# Reading the interface of a minibinder against GreAB

The starting design is a helical minibinder of 79 residues, modelled against the transcription elongation factor GreAB from Myxococcia.

Target sequence: MKTKQDIIEYILAQLREEREQVYKAAMATKEAATHEESKAENKYDTRGLEASYLAGAQAKRTAELDEAIFAYEQLPPRPFDEETPIGIGAIVTLEDEEGSRLYFFGPKEGGMKIPWQSKQLTVITPSSPIGRQLPGTQVGDIIEVERPRGVDELEIIDVQ

Starting design: MTWEEFKESENFYEQRRLIRRMVKALAEESQIEKFFALAEEAFEEALEEVDETMSPEDISSKVFRILVEIQELIEEENQ

Folding the sequences together gives this model.
């Protein structure tokens, strides 16, 4: 995995796979909700009603995945340099006292681990504790993140 | 958001309740306690992976994947 487009395609593949899995689960749940045994065998058995409620939640998750997929499909693989304000699509290196880590600033799915050039990227988003401080920053800026022990400082040392 | 903060949120209660309702709806009665235990183990493992890269929505997504995983296991047992 070598390019920013490769990162986006990896994320899309993961999202599409999950979307299919959730959709299949939702269909199986709906079948269970309408199954004769769920509705006809025992008037005091609420399994059909519970399965119908579950299918609704699964359908909602499917719609959320569709939204995330659309966001990544619309994301151009644009480059960033040290003078470009950080925004969605940037690969950012943050450094603290323990070392540096690589992040991909994406519209959705914070926390996803992505193999890249024998290293690992982690997705962060504008809603992530780290990511919400990134828009408009640049290399050399310091952001703050709240951790159990207190506020830690992270320096932006590279952007791509 | 920390796992501890997420555990006390309305969203956590809804997600945990959803998984428990799914188990009761789909699993054979004799298997329900087994799948409850598996779900709790998966929650504990998820705690180890939550950090400052994840928003509340991302944590919810992670927990929802547990639901799908447990459902797949239930379906395999029912075959």
């Amino acid at each position: 995995m070598k390019t920013k487009q490769d990162i986006i395609e990896y994320i899309l593949a993961q999202l599409r796979e999950e979307r299919e899995q959730v959709y299949k689960a939702a269909m199986a749940t709906k079948e269970a909700a309408t199954h004769e045994e769920s509705k006809a065998e025992n008037k005091y058995d609420t399994r059909g009603l519970e399965a119908s409620y579950l299918a609704g939640a699964q359908a909602k998750r499917t719609a959320e995945l569709d939204e995330a997929i659309f966001a990544y499909e619309q994301l151009p693989p644009r480059p960033f340099d040290e003078e470009t304000p950080i925004g969605i699509g940037a690969i950012v290196t943050l450094e603290d006292e323990e070392g540096s880590r690589l992040y991909f600033f994406g519209p959705k799915e914070g926390g996803m681990k992505i193999p890249w050039q024998s290293k690992q990227l982690t997705v962060i988003t504008p809603s992530s504790p780290i990511g919400r401080q990134l828009p408009g920053t640049q290399v050399g800026d310091i952001i703050e993140v709240e951790r159990p022990r207190g506020v830690d400082e992270l320096e932006i040392i590279d952007v791509q | 958001m920390t796992w501890e903060e997420f555990k006390e949120s309305e969203n956590f209660y809804e997600q945990r309740r959803l998984i428990r309702r799914m188990v009761k709806a789909l699993a054979e009665e004799s298997q329900i306690e087994k799948f409850f235990a598996l779900a709790e183990e998966a929650f504990e493992e998820a705690l180890e992976e939550v950090d400052e890269t994840m928003s509340p929505e991302d944590i919810s997504s992670k927990v929802f994947r547990i639901l799908v995983e447990i459902q797949e296991l239930i379906e395999e047992e029912n075959q």

The binder's second and fourth helices lie against the target's helices, around target Tyr53, Leu54 and Arg61. The binder loop leading into the fourth helix reaches a neighbouring patch of the target, where binder Glu52 pairs backbone to backbone with Ile130 and forms a salt bridge with Arg147.

All structures and outcomes here are computed, and only experiments could confirm them. Each mutant carries several binder mutations and is compared with the parent sequence, the best design so far.

## The charged edge and the connecting loop

Arginine 21 to proline, serine 55 to valine, serine 61 to aspartate and arginine 65 to glutamine give a mutant that ranks far worse. Salt bridges to target Glu50, Glu18 and Glu109 leave with the arginines. The new Asp61 pairs with target Arg61 but sits near the target's like-charged Glu64 and Glu109. Proline, lacking a backbone NH, may also strain the second helix.

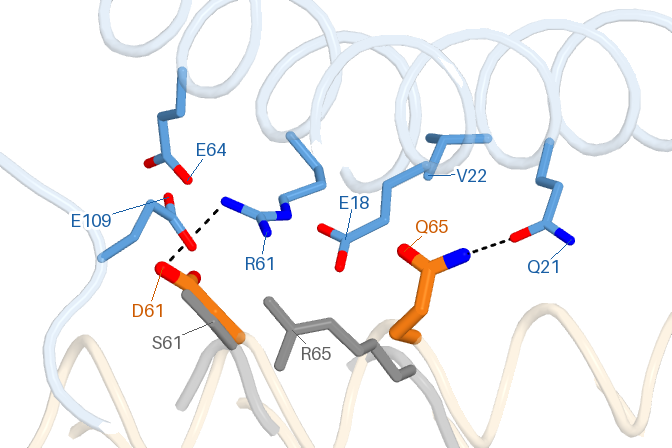
Arginine 65 to glutamine and serine 61 to aspartate near target Glu18, Arg61, Glu64 and Glu109, with old side chains gray, new ones orange and target residues blue. Only one of the repeated predictions is pictured each time, with dashes for its possible hydrogen bonds; some don't hold up in repeat predictions, and the text doesn't count them.

With glutamate 52 to aspartate, serine 55 to aspartate, serine 61 to asparagine and glutamate 72 to glutamine, the ranking is essentially unchanged. The shorter Asp52 keeps the bonds to target Ile130 and Arg147 and also touches Pro129. Binder Asn61 still hydrogen-bonds to target Arg61, so little changes chemically.

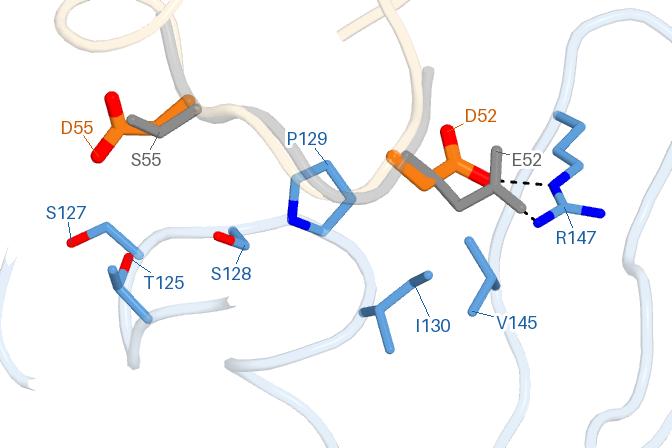
Glutamate 52 and serine 55, each to aspartate, beside target Ser127, Pro129, Ile130 and Arg147.

Glutamate 29 to proline, glutamate 52 to aspartate, threonine 53 to serine and arginine 65 to lysine rank level with the parent sequence. Binder Ser53 gives up packing on target Tyr103, Thr122 and Ile124 but retains its backbone hydrogen bond to Ser128. Binder Lys65 loses the arginine's salt bridges, while binder Asp51 gains one with target Lys113, perhaps compensating.

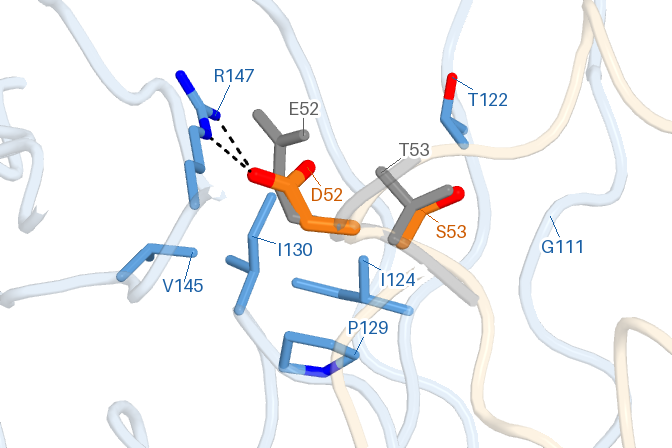
Threonine 53 to serine and glutamate 52 to aspartate near target Thr122, Ile124, Ile130 and Arg147.

## The second helix and its neighbours

Arginine 21 to isoleucine, alanine 25 to valine, glutamate 52 to aspartate and phenylalanine 64 to methionine produce a mutant that ranks better and becomes the parent sequence. Binder Ile21 still packs on target Glu50 and Tyr53, while binder Lys24 takes over the salt bridge to Glu50. Binder Val25 rests on target Ala51. Binder Met64 keeps the contacts with target Ala57, Gln58 and Arg61, leaving target Val22 to binder Val68.

Nonpolar side chains may simply fit these helices better, though no mutation is isolated. Asp52 has already appeared without any gain, so it seems unlikely to explain this alone.

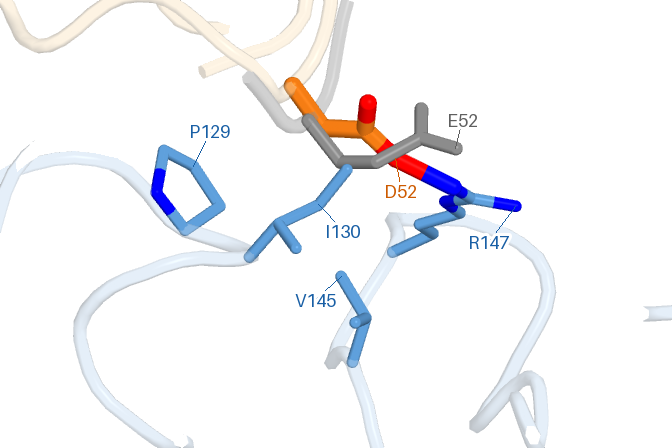
Glutamate 52 to aspartate among target Pro129, Ile130, Val145 and Arg147.

Combining leucine 26 to phenylalanine, methionine 54 to phenylalanine, isoleucine 59 to methionine and serine 61 to asparagine ranks higher, and all four pass into the new parent sequence. Where leucine only grazed the target, Phe26 covers its Ala28, Thr29 and Ala32. Binder Phe54 similarly turns a glancing contact into packing on target Gly111. Small residues leave shallow surfaces that a flat ring can cover, which plausibly explains the gain.

Binder Asn61 packs on target Arg61 without the serine's hydrogen bond, and binder Met59 has no lasting contact.

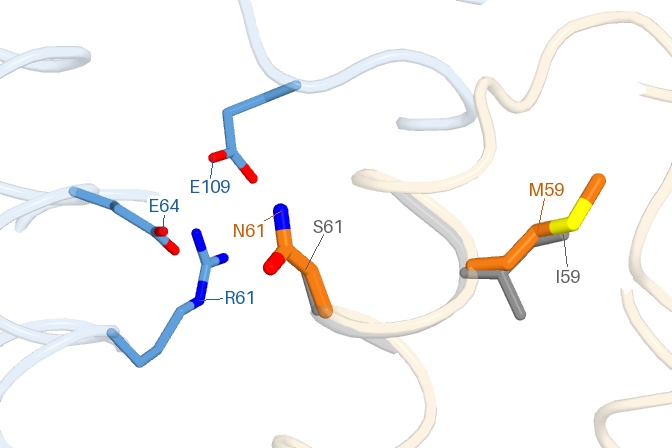
Serine 61 to asparagine and isoleucine 59 to methionine, with target Arg61, Glu64 and Glu109.

## Along the fourth helix

Aspartate 58 to lysine, asparagine 61 to serine, arginine 65 to isoleucine and glutamine 71 to tyrosine rank much lower. Binder Asp58 had hydrogen-bonded to the backbone of target Gly110, whereas lysine only packs there. Isoleucine forfeits the salt bridge to target Glu18, and tyrosine loses the glutamine's hydrogen bonds to target Ala25, Thr29 and Gln58. New bonds from binder Ser61 to target Glu18 and Arg61 apparently cannot compensate.

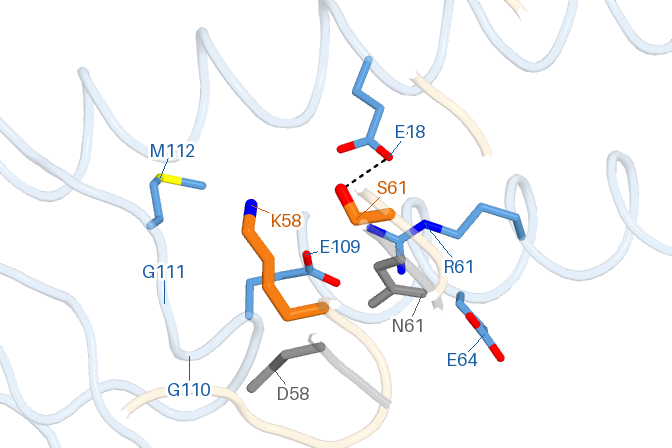
Aspartate 58 to lysine and asparagine 61 to serine near target Glu18, Arg61, Gly110 and Gly111.

A mutant with methionine 1 to alanine, methionine 22 to arginine, glutamate 57 to leucine and aspartate 58 to methionine ranks far worse. The binder adopts a different pose: its Arg22 leaves target Leu54 for Glu18, and its Leu57 and Met58 land by target Glu50. Putting a charge at a nonpolar contact while removing the bond to target Gly110 may undermine the original arrangement.

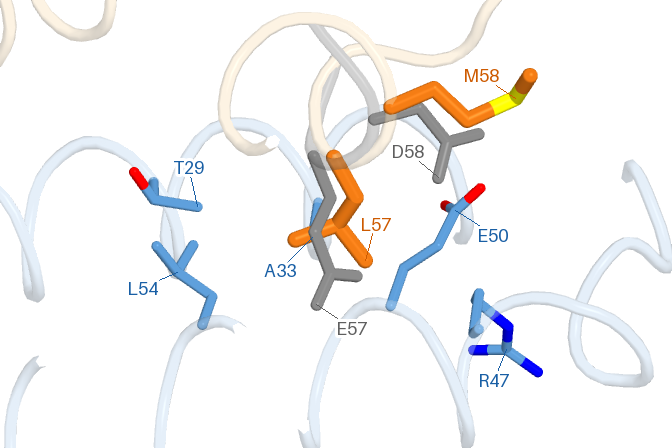
Glutamate 57 to leucine and aspartate 58 to methionine near target Arg47, Glu50 and Leu54, with the old binder laid onto the new pose.

## Around target Tyr53, Leu54 and Ala57

After arginine 17 to tryptophan, leucine 18 to aspartate, serine 55 to leucine and glutamate 72 to arginine, the design ranks much lower. Binder Leu18 spanned target Tyr53, Leu54 and Ala57, but aspartate reaches only Tyr53, hydrogen-bonding to it as binder Glu14 lets go. A carboxylate probably suits this greasy patch poorly. Binder Leu55 gains packing on target Ser128 and Pro129, while the new tryptophan and arginine find no steady partner.

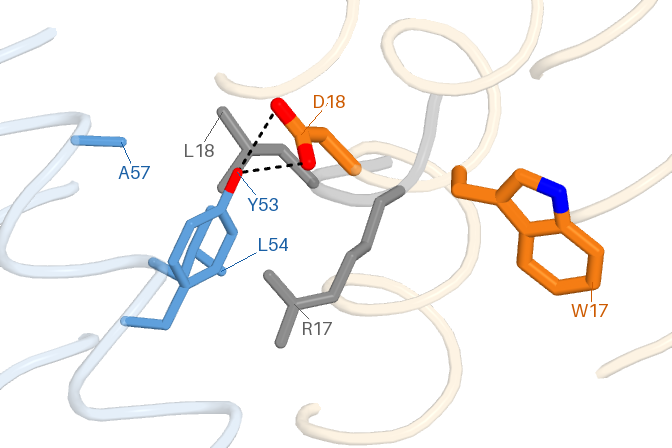
Leucine 18 to aspartate and arginine 17 to tryptophan beside target Tyr53, Leu54 and Ala57.

Phenylalanine 26 to threonine, serine 55 to tyrosine, methionine 64 to glutamine and glutamate 72 to histidine rank far below the parent sequence. Threonine loses the ring's packing, and binder Gln64 keeps target Arg61 but not Ala57 or Gln58. The pose shifts, with binder Tyr55 meeting target Pro148 and binder Asp52 losing its backbone pairing with target Ile130. Both the helices and the loop seem less well seated.

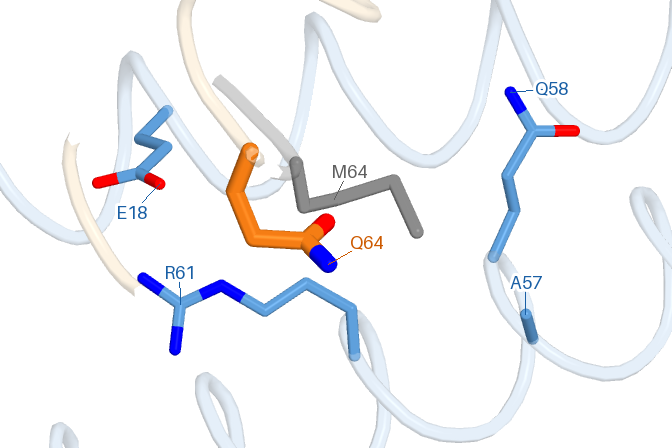
Methionine 64 to glutamine near target Ala57, Gln58 and Arg61.

## Polar contacts at the helix ends

Glutamate 14 to tyrosine, glutamate 57 to arginine, aspartate 58 to asparagine and glutamine 71 to leucine together rank far worse. No reliable pose emerges, so the new contacts are unknown. In the parent sequence, binder Glu14, Asp58 and Gln71 hydrogen-bond to separate parts of the target, and changing them together may leave too little to fix the orientation.

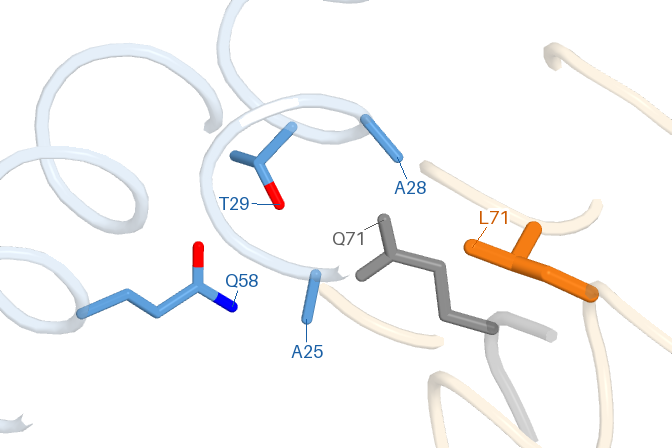
Glutamine 71 to leucine, with target Ala25, Ala28, Thr29 and Gln58.

The mutant carrying glutamate 14 to glutamine, glutamate 57 to aspartate, glutamine 71 to lysine and glutamate 75 to lysine ranks much worse. Binder Gln14 does not hold target Tyr53, and binder Lys71 merely brushes target Ala28. Glutamine can both donate and accept hydrogen bonds, while lysine's side chain only donates, which may matter at position 71. Binder Asp58 also loses its bond to target Gly110.

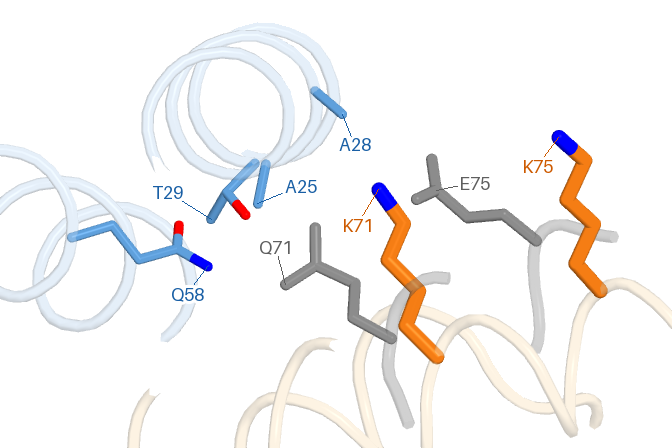
Glutamine 71 and glutamate 75, each to lysine, near target Ala25, Ala28, Thr29 and Gln58.

Glutamate 14 to aspartate, phenylalanine 54 to methionine, arginine 65 to glutamate and glutamine 71 to serine rank far lower. Aspartate and serine appear too short to make their predecessors' hydrogen bonds. Binder Met54 only skims target Gly111, and binder Glu65 faces target Glu18 with a like charge in place of a salt bridge.

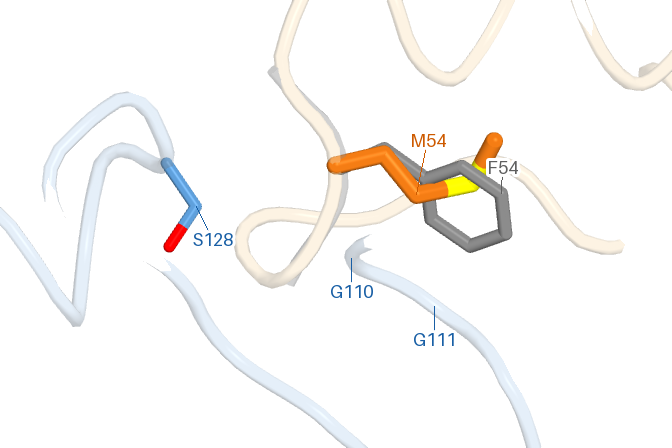
Phenylalanine 54 to methionine beside target Gly110, Gly111 and Ser128.

## The loop and its flanks

With aspartate 52 to tryptophan, phenylalanine 54 to methionine, serine 55 to leucine and methionine 64 to leucine, the mutant ranks much worse. Binder Trp52 lies on target Arg147 and Pro148, without the salt bridge or the backbone pairing with Ile130. The pose shifts, binder Thr53 leaves target Tyr103 and Thr122, and binder Leu64 touches only target Arg61. Tryptophan may be too bulky for the loop's original seat.

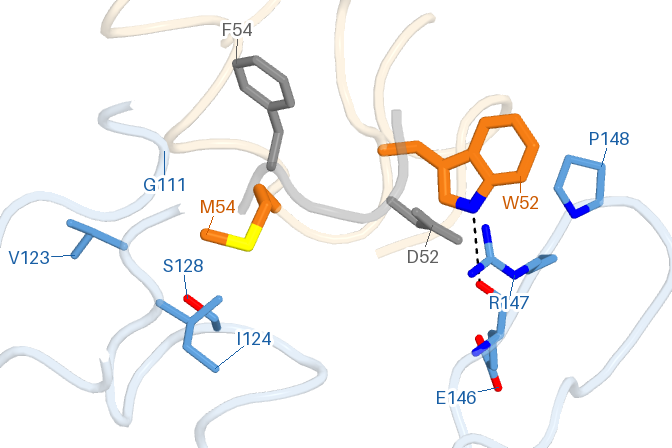
Aspartate 52 to tryptophan and phenylalanine 54 to methionine near target Ile124, Ser128, Arg147 and Pro148, with the old binder laid onto the new pose.

Glutamate 14 to arginine, arginine 17 to lysine, aspartate 51 to glycine and aspartate 58 to threonine rank far lower. The pose is too uncertain for contacts to explain this. The mutations do replace the residues bonded to target Tyr53 and Gly110, and glycine could loosen the loop.

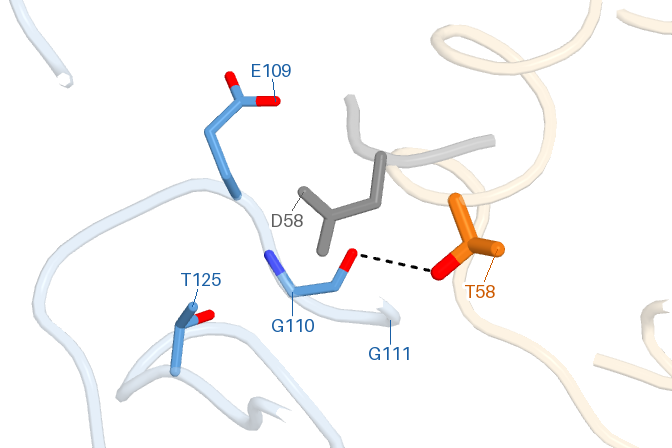
Aspartate 58 to threonine, with target Glu109, Gly110, Gly111 and Thr125.

## Side-chain size across the interface

Glutamate 14 to tryptophan, valine 25 to tryptophan, phenylalanine 26 to tryptophan and methionine 64 to aspartate give a much lower ranking. Binder Trp25 extends beyond target Ala51 to Ala32, Glu36 and Arg47, but binder Trp26 loses target Thr29 and Trp14 has no stable contact. Binder Asp64 abandons target Ala57 and Gln58 and brings its charge near the target's Glu64. These costs presumably outweigh the added surface.

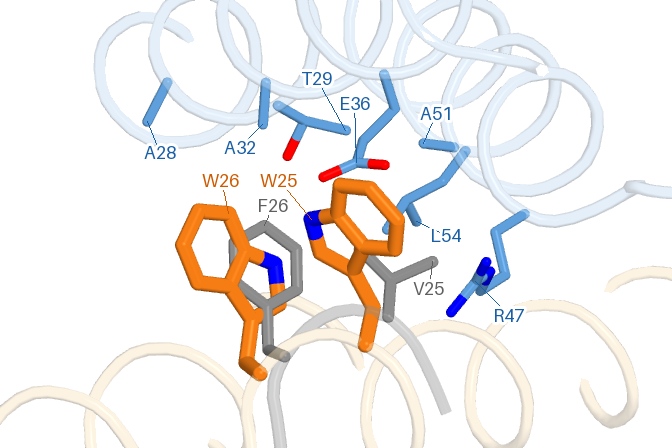
Valine 25 and phenylalanine 26, each to tryptophan, near target Ala28, Thr29, Ala32, Arg47 and Ala51.

Isoleucine 21 to leucine, valine 25 to leucine, aspartate 52 to histidine and phenylalanine 54 to tryptophan leave the ranking about where it was. Binder Leu21 loses target Leu54, while Leu25 gains target Ala32. Binder His52 lacks the salt bridge and backbone pairing, yet packs on target Ile130 and Val145 and hydrogen-bonds to Arg147, so an acid seems dispensable here. Binder Trp54 still covers target Gly111.

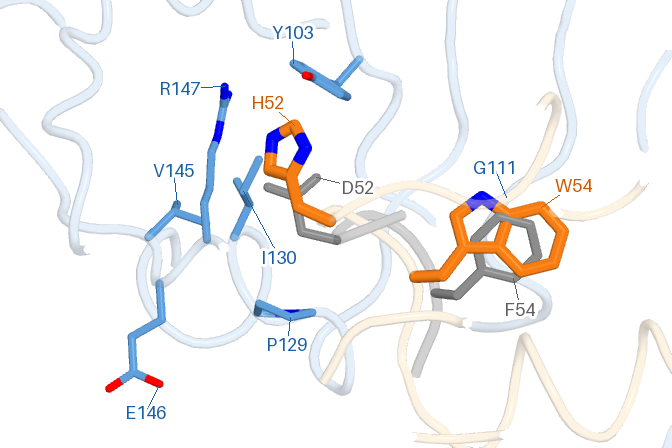
Aspartate 52 to histidine and phenylalanine 54 to tryptophan near target Gly111, Ile130, Val145 and Arg147.

A mutant combining phenylalanine 26 to glutamine, aspartate 58 to isoleucine, leucine 67 to tyrosine and glutamate 75 to lysine ranks far worse. Binder Gln26 retains only target Ala32, and the isoleucine side chain cannot hydrogen-bond to target Gly110, although binder Ser55 now does. Binder Tyr67 adds bonds to target Thr29 and Gln58, but any benefit is hidden by the accompanying mutations.

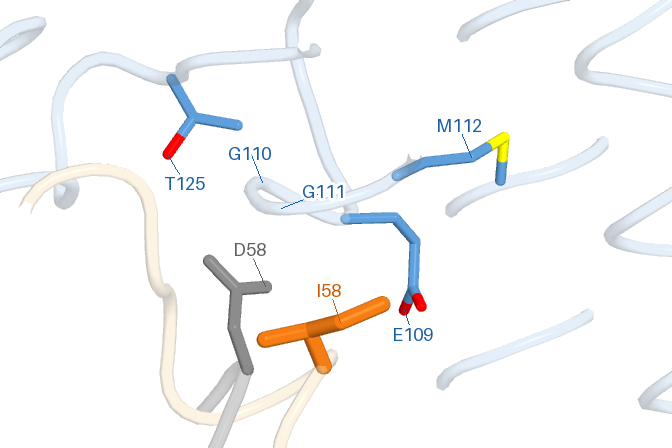
Aspartate 58 to isoleucine beside target Glu109, Gly110 and Gly111.

Glutamate 8 to lysine, threonine 53 to serine, phenylalanine 54 to tyrosine and glutamate 72 to glutamine rank on a par with the parent sequence. Binder Tyr54 keeps a ring over target Gly111, and Ser53 trades threonine's packing for a backbone hydrogen bond to target Ser128. Binder Gln72 gains a bond to target Gln21, while Lys8 stays off the interface.

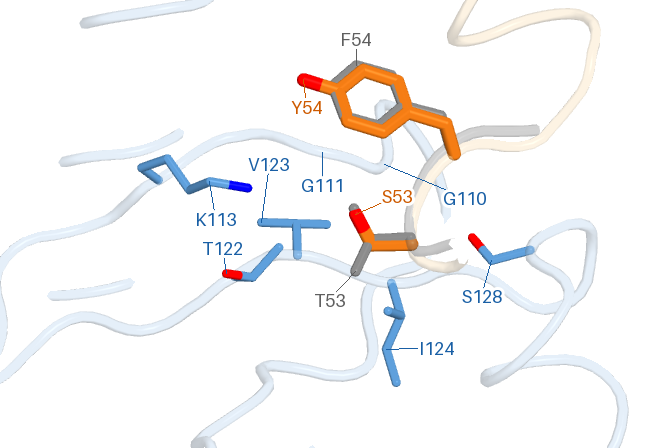
Threonine 53 to serine and phenylalanine 54 to tyrosine near target Gly111, Thr122, Ile124 and Ser128.

## What the target asks of a binder

The best design is the last parent sequence, which ranks better than the start and has a confidently predicted interface. It carries forward Ile21, Val25, Phe26, Asp52, Phe54, Met59, Asn61 and Met64.

Final sequence: MTWEEFKESENFYEQRRLIRIMVKVFAEESQIEKFFALAEEAFEEALEEVDDTFSPEDMSNKVMRILVEIQELIEEENQ

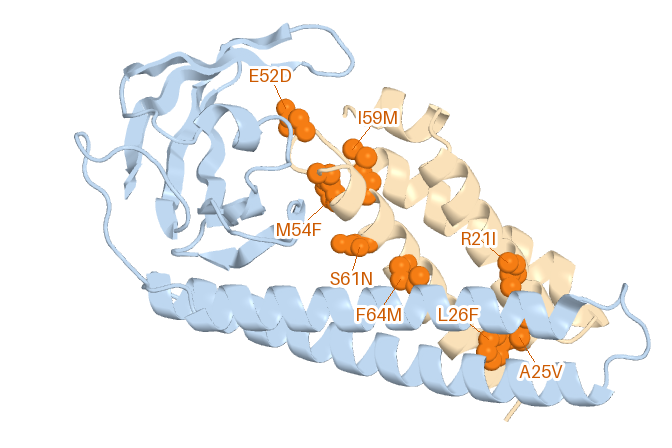
The final complex, with the target pale blue, the binder pale orange and side chains that differ from the start as orange spheres.

The predictions favor nonpolar side chains at binder positions 18, 21, 22, 25, 64 and 67, covering the target from Glu50 to Arg61. They also favor phenylalanine at binder position 26, over target Ala28, Thr29 and Ala32, and an aromatic ring at binder position 54, over target Gly111.

Around this packing, they favor keeping binder Glu14 for target Tyr53, Asp58 for target Gly110 and Gln71 for target Ala25, Thr29 and Gln58. Every mutant replacing one of these ranks far lower, though always with other mutations present. Binder position 65 appears to prefer a positive charge near target Glu18. The loop is more forgiving, accepting glutamate, aspartate or histidine at 52 and threonine or serine at 53.

The predictions argue against charges at binder positions 18, 22 and 64, proline within the second helix, tryptophan at 52, and trading a well-placed hydrogen bond for bulk.